# Antibody variants against a winged helix DNA-binding domain-containing protein

The target is a winged helix DNA-binding domain-containing protein: MSEDGFDLIIHAPNRLKICALLDSVERAEFGVVQERLGVSASVLSKHVGVLMDAGYVRQDKAVRDTRQRVWLLLTSAGREAYRGHVAALHEIVAQASEPAVGGGDA

Starting Fv, with heavy (HC) and light (LC) chains each numbered sequentially: VH: EVQLVQSGAEVKKPGASVKVSCKASGYNFALSFVHWVRQAPGQGLEWIGYILGLTGRTTYRRKFQGRVTMTADTSTSTVYMELSSLRSEDTAVYYCARIDHNLGALAYWGQGTLVTVSS VL: DVQVTQSPSSLSASVGDRVTITCRSSQSSDDPFAWYYFSWYLHKPGKAPQLLIYEASSRLSGVPDRFSGSGSGTDFTLTISSLQPEDFATYYCQQDDDNRLTFGQGTKVEIK

Backbone model:
Amino acid sequence: MSEDGFDLIIHAPNRLKICALLDSVERAEFGVVQERLGVSASVLSKHVGVLMDAGYVRQDKAVRDTRQRVWLLLTSAGREAYRGHVAALHEIVAQASEPAVGGGDA
Amino acid sequence: EVQLVQSGAEVKKPGASVKVSCKASGYNFALSFVHWVRQAPGQGLEWIGYILGLTGRTTYRRKFQGRVTMTADTSTSTVYMELSSLRSEDTAVYYCARIDHNLGALAYWGQGTLVTVSS
Amino acid sequence: DVQVTQSPSSLSASVGDRVTITCRSSQSSDDPFAWYYFSWYLHKPGKAPQLLIYEASSRLSGVPDRFSGSGSGTDFTLTISSLQPEDFATYYCQQDDDNRLTFGQGTKVEIK
Repeated sequence: MSEDGFDLIIHAPNRLKICALLDSVERAEFGVVQERLGVSASVLSKHVGVLMDAGYVRQDKAVRDTRQRVWLLLTSAGREAYRGHVAALHEIVAQASEPAVGGGDA
Repeated sequence: EVQLVQSGAEVKKPGASVKVSCKASGYNFALSFVHWVRQAPGQGLEWIGYILGLTGRTTYRRKFQGRVTMTADTSTSTVYMELSSLRSEDTAVYYCARIDHNLGALAYWGQGTLVTVSS
Repeated sequence: DVQVTQSPSSLSASVGDRVTITCRSSQSSDDPFAWYYFSWYLHKPGKAPQLLIYEASSRLSGVPDRFSGSGSGTDFTLTISSLQPEDFATYYCQQDDDNRLTFGQGTKVEIK
């Protein structure tokens, strides 16, 4: 977990996808994130809850055009953690692609 | 039900360090992040920083950078705040407090730990 | 860091009075999240602070309905509609900006 930024909170397929989407924008509407991931609202809400508990994601709830809309964003801590996790994944993949020299293994 | 129980009062001399503990009971504290807040006599509440309990990542108010260290022990559901190079101005009650993500606010507070710094 | 100016610093009031406390954030008016993460706390001597209002205007369960919060943007208000003897305390507003917290200076409410 945390040796090189690997983050077990982010390392789940749906949470990784949520973070990836939110890193590319300042914020995104809940429904847009749901559509992009292709999951139910309850599945998205569960994963968003985990990310909010970690301090990585926040919600903005506002009434616009007579409807309450929910917007999601990465906090600075969440963005830093996501990018650190991606870097750690890249290192894992790069090491696995090298011939077994200096790192034998099992 | 979440409860935060802090370590007892401390008396320290200038230049020493103090380490205050905050133990979460009830539920898995490793999924929460914890803020530290203090109140000096006659003063208001002052934010010190936070620790993200699952990862140990920290952010400190600039005033405290270099003097404060926060750590977490997930096996005991406990976070710690250590303040070094103590001065008389650091005399305060120190609180740990936890965000409730549904509220976006500090819903859970420890009972407070009085730290007195005197010669 | 954001600064939050709270006023008044103290006030004296009688039981039954309406009390109003205000906070103003120094954060630029363009911050879309300032109002969402704005909260109010009550603090009595010898006790931990207690959450009263979250998201600027939402009352925590169990908080009497005489407490109400309002405001948006940079200006926020806590109102106690009919002050009771148990409301003697110091009140703090608090803004959360990207997980960094700022408390107002506090308002000491004295009965009589």

All structures and binding outcomes here are computed predictions, not measurements.

## Heavy-chain loops and CDR-L3

Step 1 makes HC L31Y/H101Y/N102K. HC L31 grazes target D53 and A54, HC H101 lies against target M52 and hydrogen-bonds to D53, and HC N102 brushes target K61. The result is a predicted gain and becomes the current lead. HC Y31 reaches target I9, HC Y101 covers target G49, M52 and D53 without the hydrogen bond, and HC K102 makes no lasting contact. LC D31 also gains a salt bridge to target R27. Added hydrophobic contact may help, but this step isolates no single mutation.

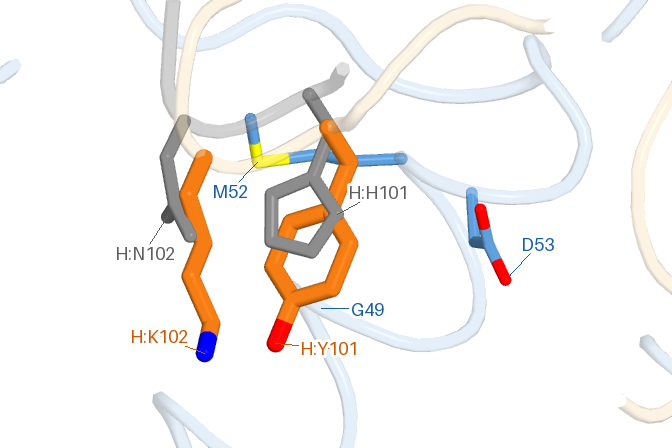
HC H101Y/N102K by target G49, M52 and D53, with old side chains gray, new ones orange and target residues blue. In every panel, a dashed line is a polar contact in that particular model; the description keeps to bonds found in a majority of the models.

Step 2, HC L54F, enlarges a leucine resting on target L8 and I9. This is expected to hurt. The ring also reaches target D7, but HC R57 loses its salt bridge there and HC L52 leaves target I9 and A54, suggesting crowding.

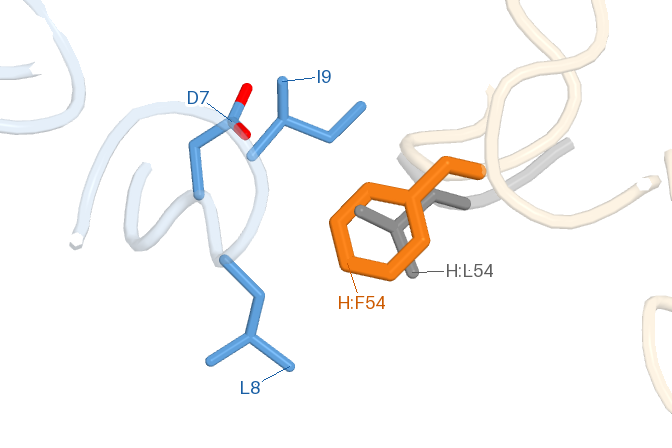
HC L54F by target D7, L8 and I9.

Step 3 pairs HC Y101H, over target G49, M52 and D53, with LC D98R, replacing an aspartate that hydrogen-bonds to the backbone and side chain of target S76. The predicted loss is large. The model cannot place the antibody reliably, perhaps because arginine cannot accept hydrogen bonds as aspartate does.

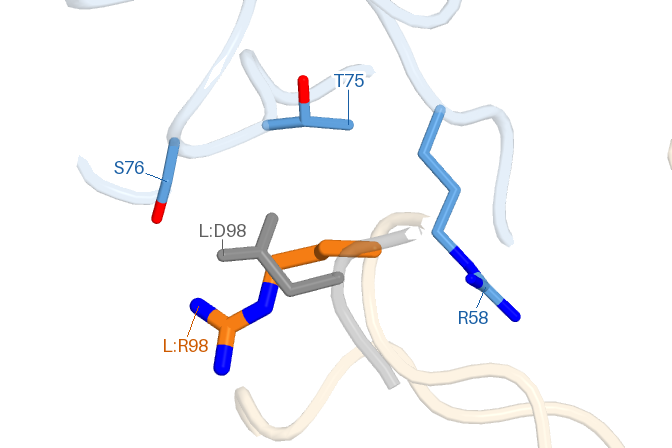
LC D98R overlaid on the earlier pose, by target R58, T75 and S76.

Step 4, HC Y31L/Y101F, replaces the tyrosines on target I9 and on target G49, M52 and D53, respectively. The variant is less likely to bind, by the model. HC F101 keeps its partners, but HC L31 has no stable contact and the salt bridge from HC R57 to target D7 disappears. Poorer coverage of I9 may contribute.

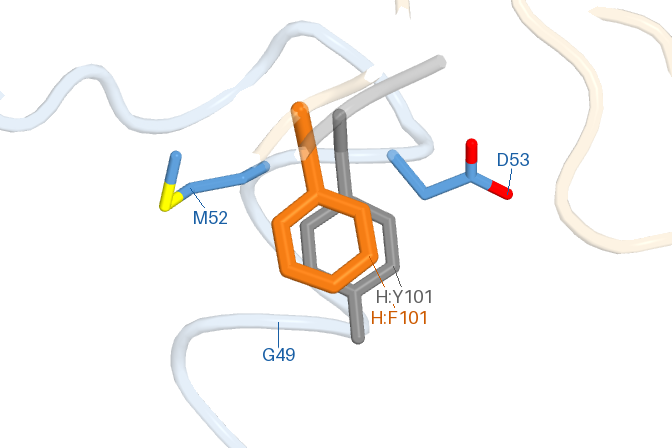
HC Y101F by target G49, M52 and D53.

Step 5, LC D98T, changes only the aspartate bonded to target S76. A large predicted loss follows, with no dependable binding pose. Threonine is shorter and neutral, and probably cannot reproduce the carboxylate's hydrogen bonds.

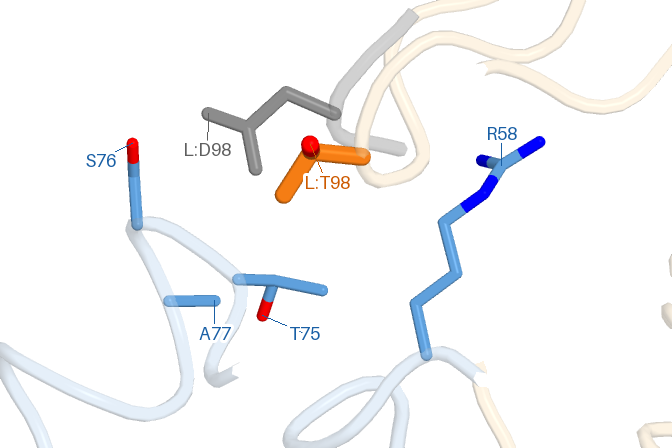
LC D98T overlaid on the earlier pose, by target R58, S76 and A77.

## CDR-L1 and the target's strands

Step 6, LC Y37D, replaces a ring lying against target R58. This is expected to hurt badly. Despite its complementary charge, the aspartate only skims R58, and LC Y36 loses target D60. It is probably too short to replace the ring's packing.

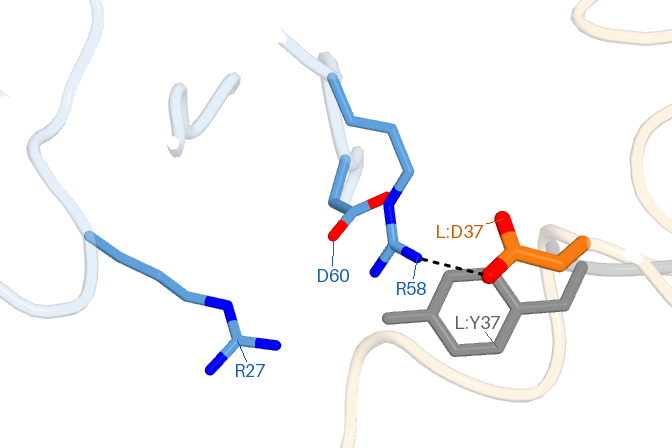
LC Y37D by target R27, R58 and D60.

Step 7 combines HC R57A with LC F33P. The arginine forms a salt bridge with target D7 and touches A81, while the phenylalanine contacts target R27, D60, K61, A62 and W71. The outcome is a predicted loss. HC A57 holds no contact and LC P33 meets only target L73, so either mutation could be responsible.

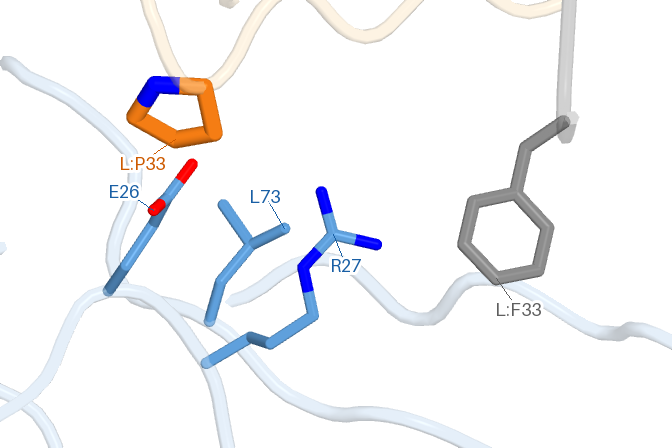
LC F33P by target E26, R27 and L73, with the old binder overlaid on the new pose.

Step 8 makes HC Y31F and LC Y37R, at tyrosines touching target I9 and R58, respectively. By the model, binding becomes less likely. HC F31 keeps target I9 and adds V50 and a backbone hydrogen bond to A54. LC R37 forms a salt bridge with target D60 but sits near the like-charged target R27. That repulsion and the lost packing on R58 may outweigh the additions.

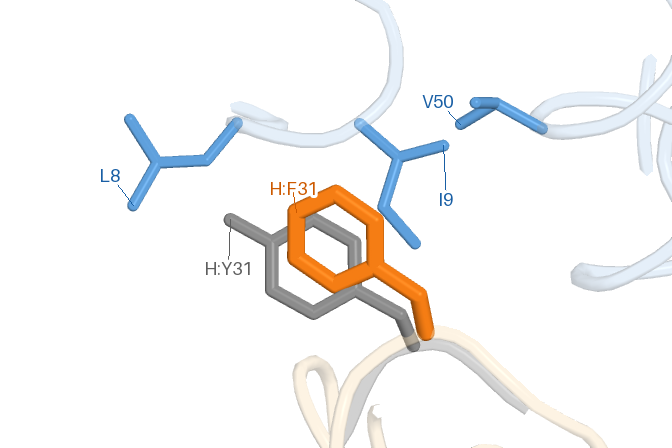
HC Y31F by target L8, I9 and V50.

## The helix around target D53

Step 9 makes HC Y101H alone, over target G49, M52 and D53. It is expected to help, and the variant becomes the current lead. Histidine keeps those contacts and restores the hydrogen bond to D53, the likely advantage. HC F33 also gains a backbone hydrogen bond with that residue. The gain in step 1 therefore probably comes from HC L31Y, N102K or both.

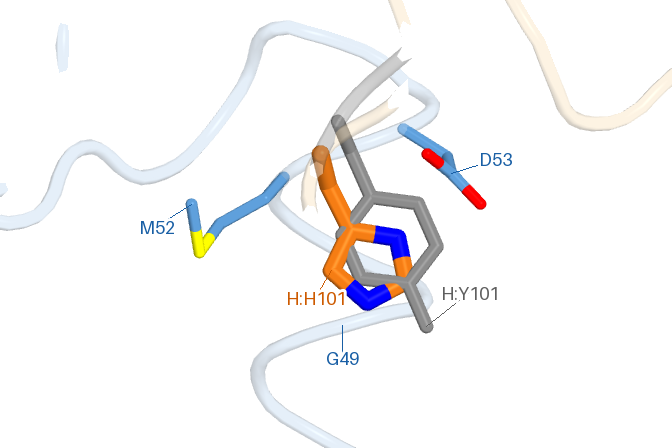
HC Y101H by target G49, M52 and D53.

Step 10, HC L52Y, changes a leucine nestled among target I9, A54 and Y56. The variant is far less likely to bind, by the model, and has no reliable pose. The space may be too tight for an aromatic ring.

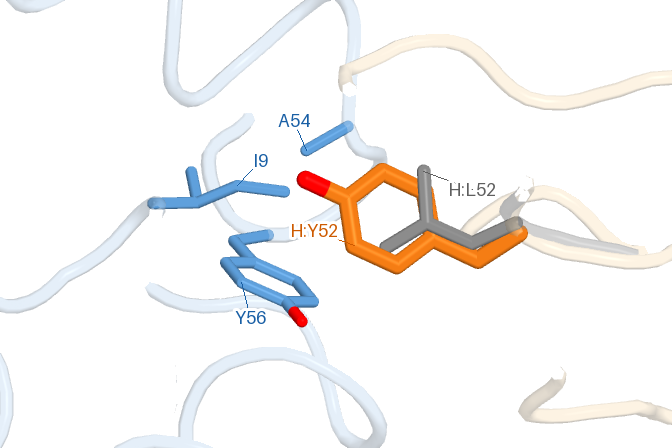
HC L52Y overlaid on the earlier pose, by target I9, A54 and Y56.

## CDR-L1, CDR-H1 and their neighbours

Step 11 makes LC D31Y/P32L. The aspartate forms a salt bridge with target R27, and the proline grazes target A62. The prediction is essentially unchanged, so the current lead stays. Both new residues only brush R27, with LC Y31 also skimming target R64. The salt bridge appears dispensable.

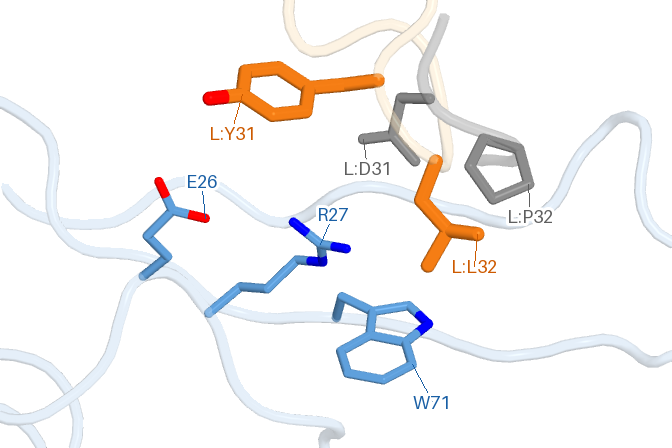
LC D31Y/P32L by target E26, R27 and W71.

Step 12 combines HC L52V with LC W35L/D98I. HC L52 sits against target I9, A54 and Y56, LC W35 lightly touches target R58, D60 and K61, and LC D98 bonds to target S76. The predicted loss is large, and no trustworthy pose emerges. Given step 5, removing the aspartate could be enough, though the other mutations may add to it.

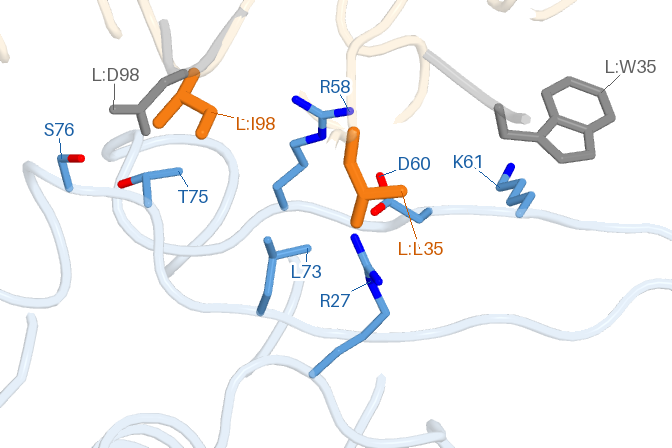
LC W35L/D98I overlaid on the earlier pose, by target R58, D60, K61 and S76.

Step 13 makes HC F33V and LC Y36L. The phenylalanine lies along target D53, A54 and G55, while the tyrosine now only grazes target R58. This predicted gain becomes the current lead. HC V33 retains target A54 and the backbone bond to D53. LC L36 settles against target D60 and K61, and LC Y37 gains a hydrogen bond to D60, although LC D31 loses its salt bridge. The smaller side chains may seat the loops better, but their effects cannot be separated.

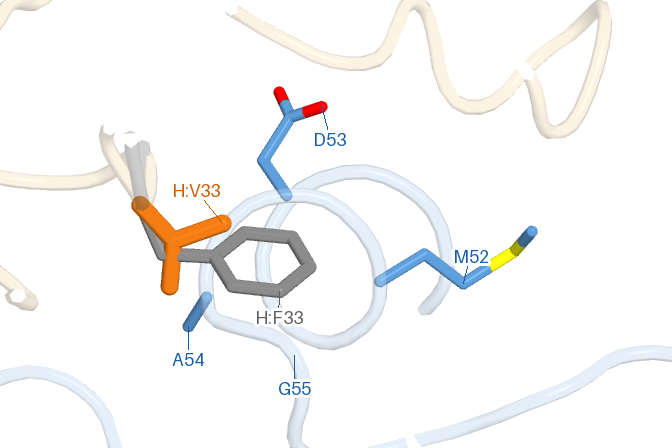
HC F33V by target M52, D53, A54 and G55.

Step 14 combines HC Y31L/H101R with LC L60A. HC Y31 touches target I9 and V50, HC H101 covers target G49 and M52 and bonds to D53, and LC L60 has no regular partner. Predicted binding is about level, and the mutations are not kept. HC L31 retains target I9 but loses V50, while HC R101 forms a salt bridge with target D53 and bonds to the backbone of G49. Gains and losses may cancel.

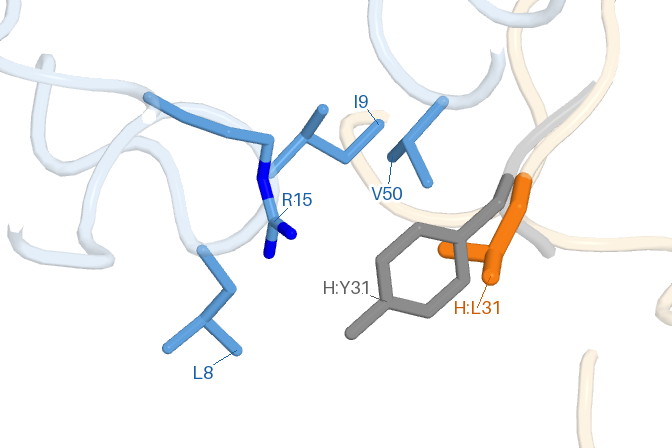
HC Y31L by target L8, I9, R15 and V50.

Step 15 makes HC Y31I/L54R and LC F33L. HC Y31 contacts target I9, V50 and A54, HC L54 covers target L8 and I9, and LC F33 spans target R27, D60, K61 and W71. Together they are expected to hurt greatly. The antibody shifts: HC I31 disengages, HC R54 meets target I9 and A54, and LC L33 keeps only target R27. Weakening the packing of both chains at once plausibly explains the move.

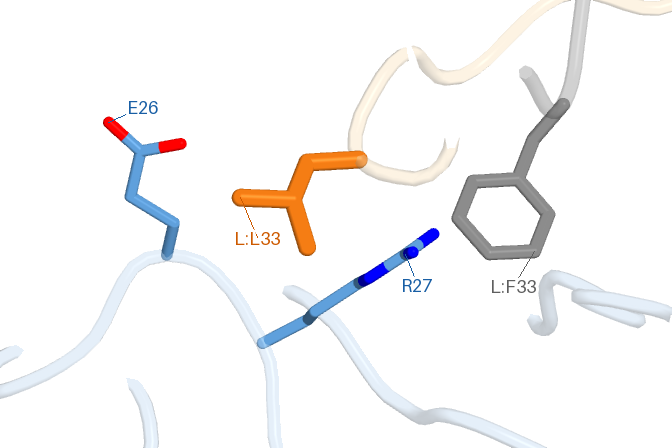
LC F33L by target E26 and R27, with the old binder overlaid on the new pose.

Step 16 pairs HC S32D with LC Y37W. The serine skims target D53, and the tyrosine hydrogen-bonds to target R58, D60 and the backbone of Q59. A predicted loss results. HC D32 presses a negative charge against target D53, while LC W37 rests on target R58 without the hydrogen bonds. Both the repulsion and the missing hydroxyl are plausible causes.

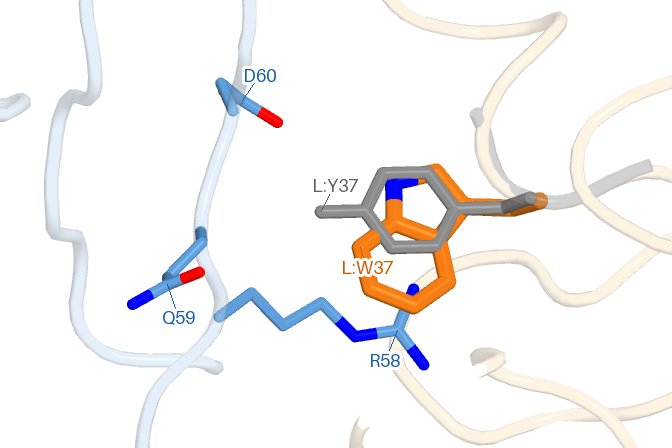
LC Y37W by target R58, Q59 and D60.

## CDR-H2 and its surroundings

Step 17 makes HC Y50F/R57I. The tyrosine grazes target A77, and in the current lead the arginine only brushes target G5, Y56 and A81. Binding is far less likely, by the model. HC F50 and I57 sit against target A77 and A81, respectively, so the contacts do not explain the loss.

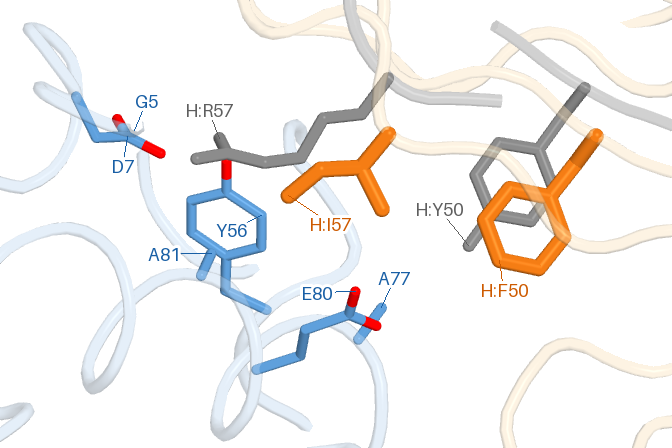
HC Y50F/R57I by target G5, D7, Y56, A77 and A81.

Step 18, HC S32N/L52F, changes the serine skimming target D53 and the leucine against target I9, A54 and Y56. It brings a large predicted loss. HC N32 rests on target D53 and HC F52 keeps the leucine's partners, but HC Y31 loses target V50 and its backbone bond to A54. Extra bulk may displace CDR-H1, consistent with the tight space inferred in step 10.

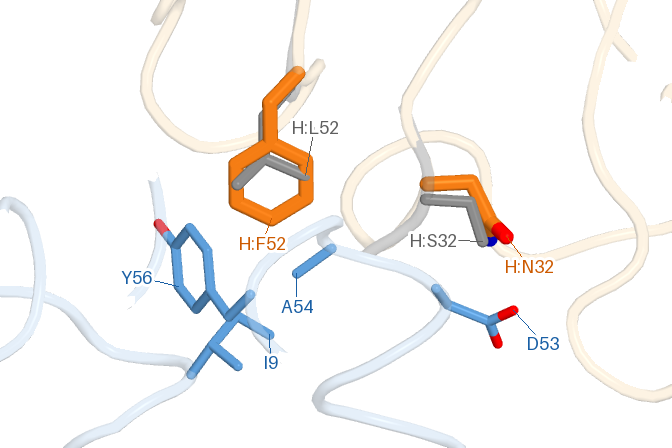
HC S32N/L52F by target I9, D53, A54 and Y56.

## The whole interface

The best design is the lead from step 13, carrying HC L31Y/F33V/N102K and LC Y36L. By the model, it is far more likely to bind than the start, and its interface is confidently predicted.

Its sequence: VH: EVQLVQSGAEVKKPGASVKVSCKASGYNFAYSVVHWVRQAPGQGLEWIGYILGLTGRTTYRRKFQGRVTMTADTSTSTVYMELSSLRSEDTAVYYCARIDHKLGALAYWGQGTLVTVSS VL: DVQVTQSPSSLSASVGDRVTITCRSSQSSDDPFAWLYFSWYLHKPGKAPQLLIYEASSRLSGVPDRFSGSGSGTDFTLTISSLQPEDFATYYCQQDDDNRLTFGQGTKVEIK

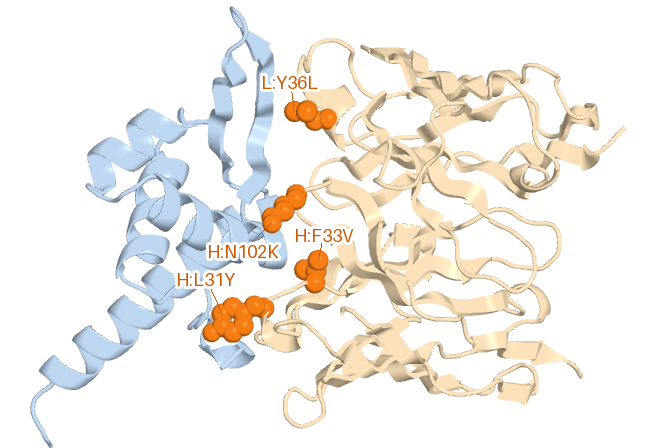
The final complex, with the target pale blue, the binder pale orange and side chains that differ from the start as orange spheres.

On the heavy chain, the predictions favor fitted hydrophobic contact over target L8, I9, V50, A54 and Y56, supplied by HC Y31, V33, L52 and L54. Target D53 suits hydrogen-bond donors and positive charge: it bonds to HC H101 and the backbone of HC V33, and forms a salt bridge with HC R98.

On the light chain, they favor an aspartate at LC 98 for target S76 and a tyrosine at LC 37, whose ring and hydroxyl engage target R58, Q59 and D60. The aromatic LC F33 and aliphatic LC L36 cover target D60 and K61, and LC E55 pairs with the charge of K61.

The predictions argue against aromatic rings at HC 52 or 54 and against replacing LC D98 or Y37. Less directly, since the evidence comes from combined mutations, they also disfavor removing HC R57, shrinking LC F33 or placing an acid beside target D53.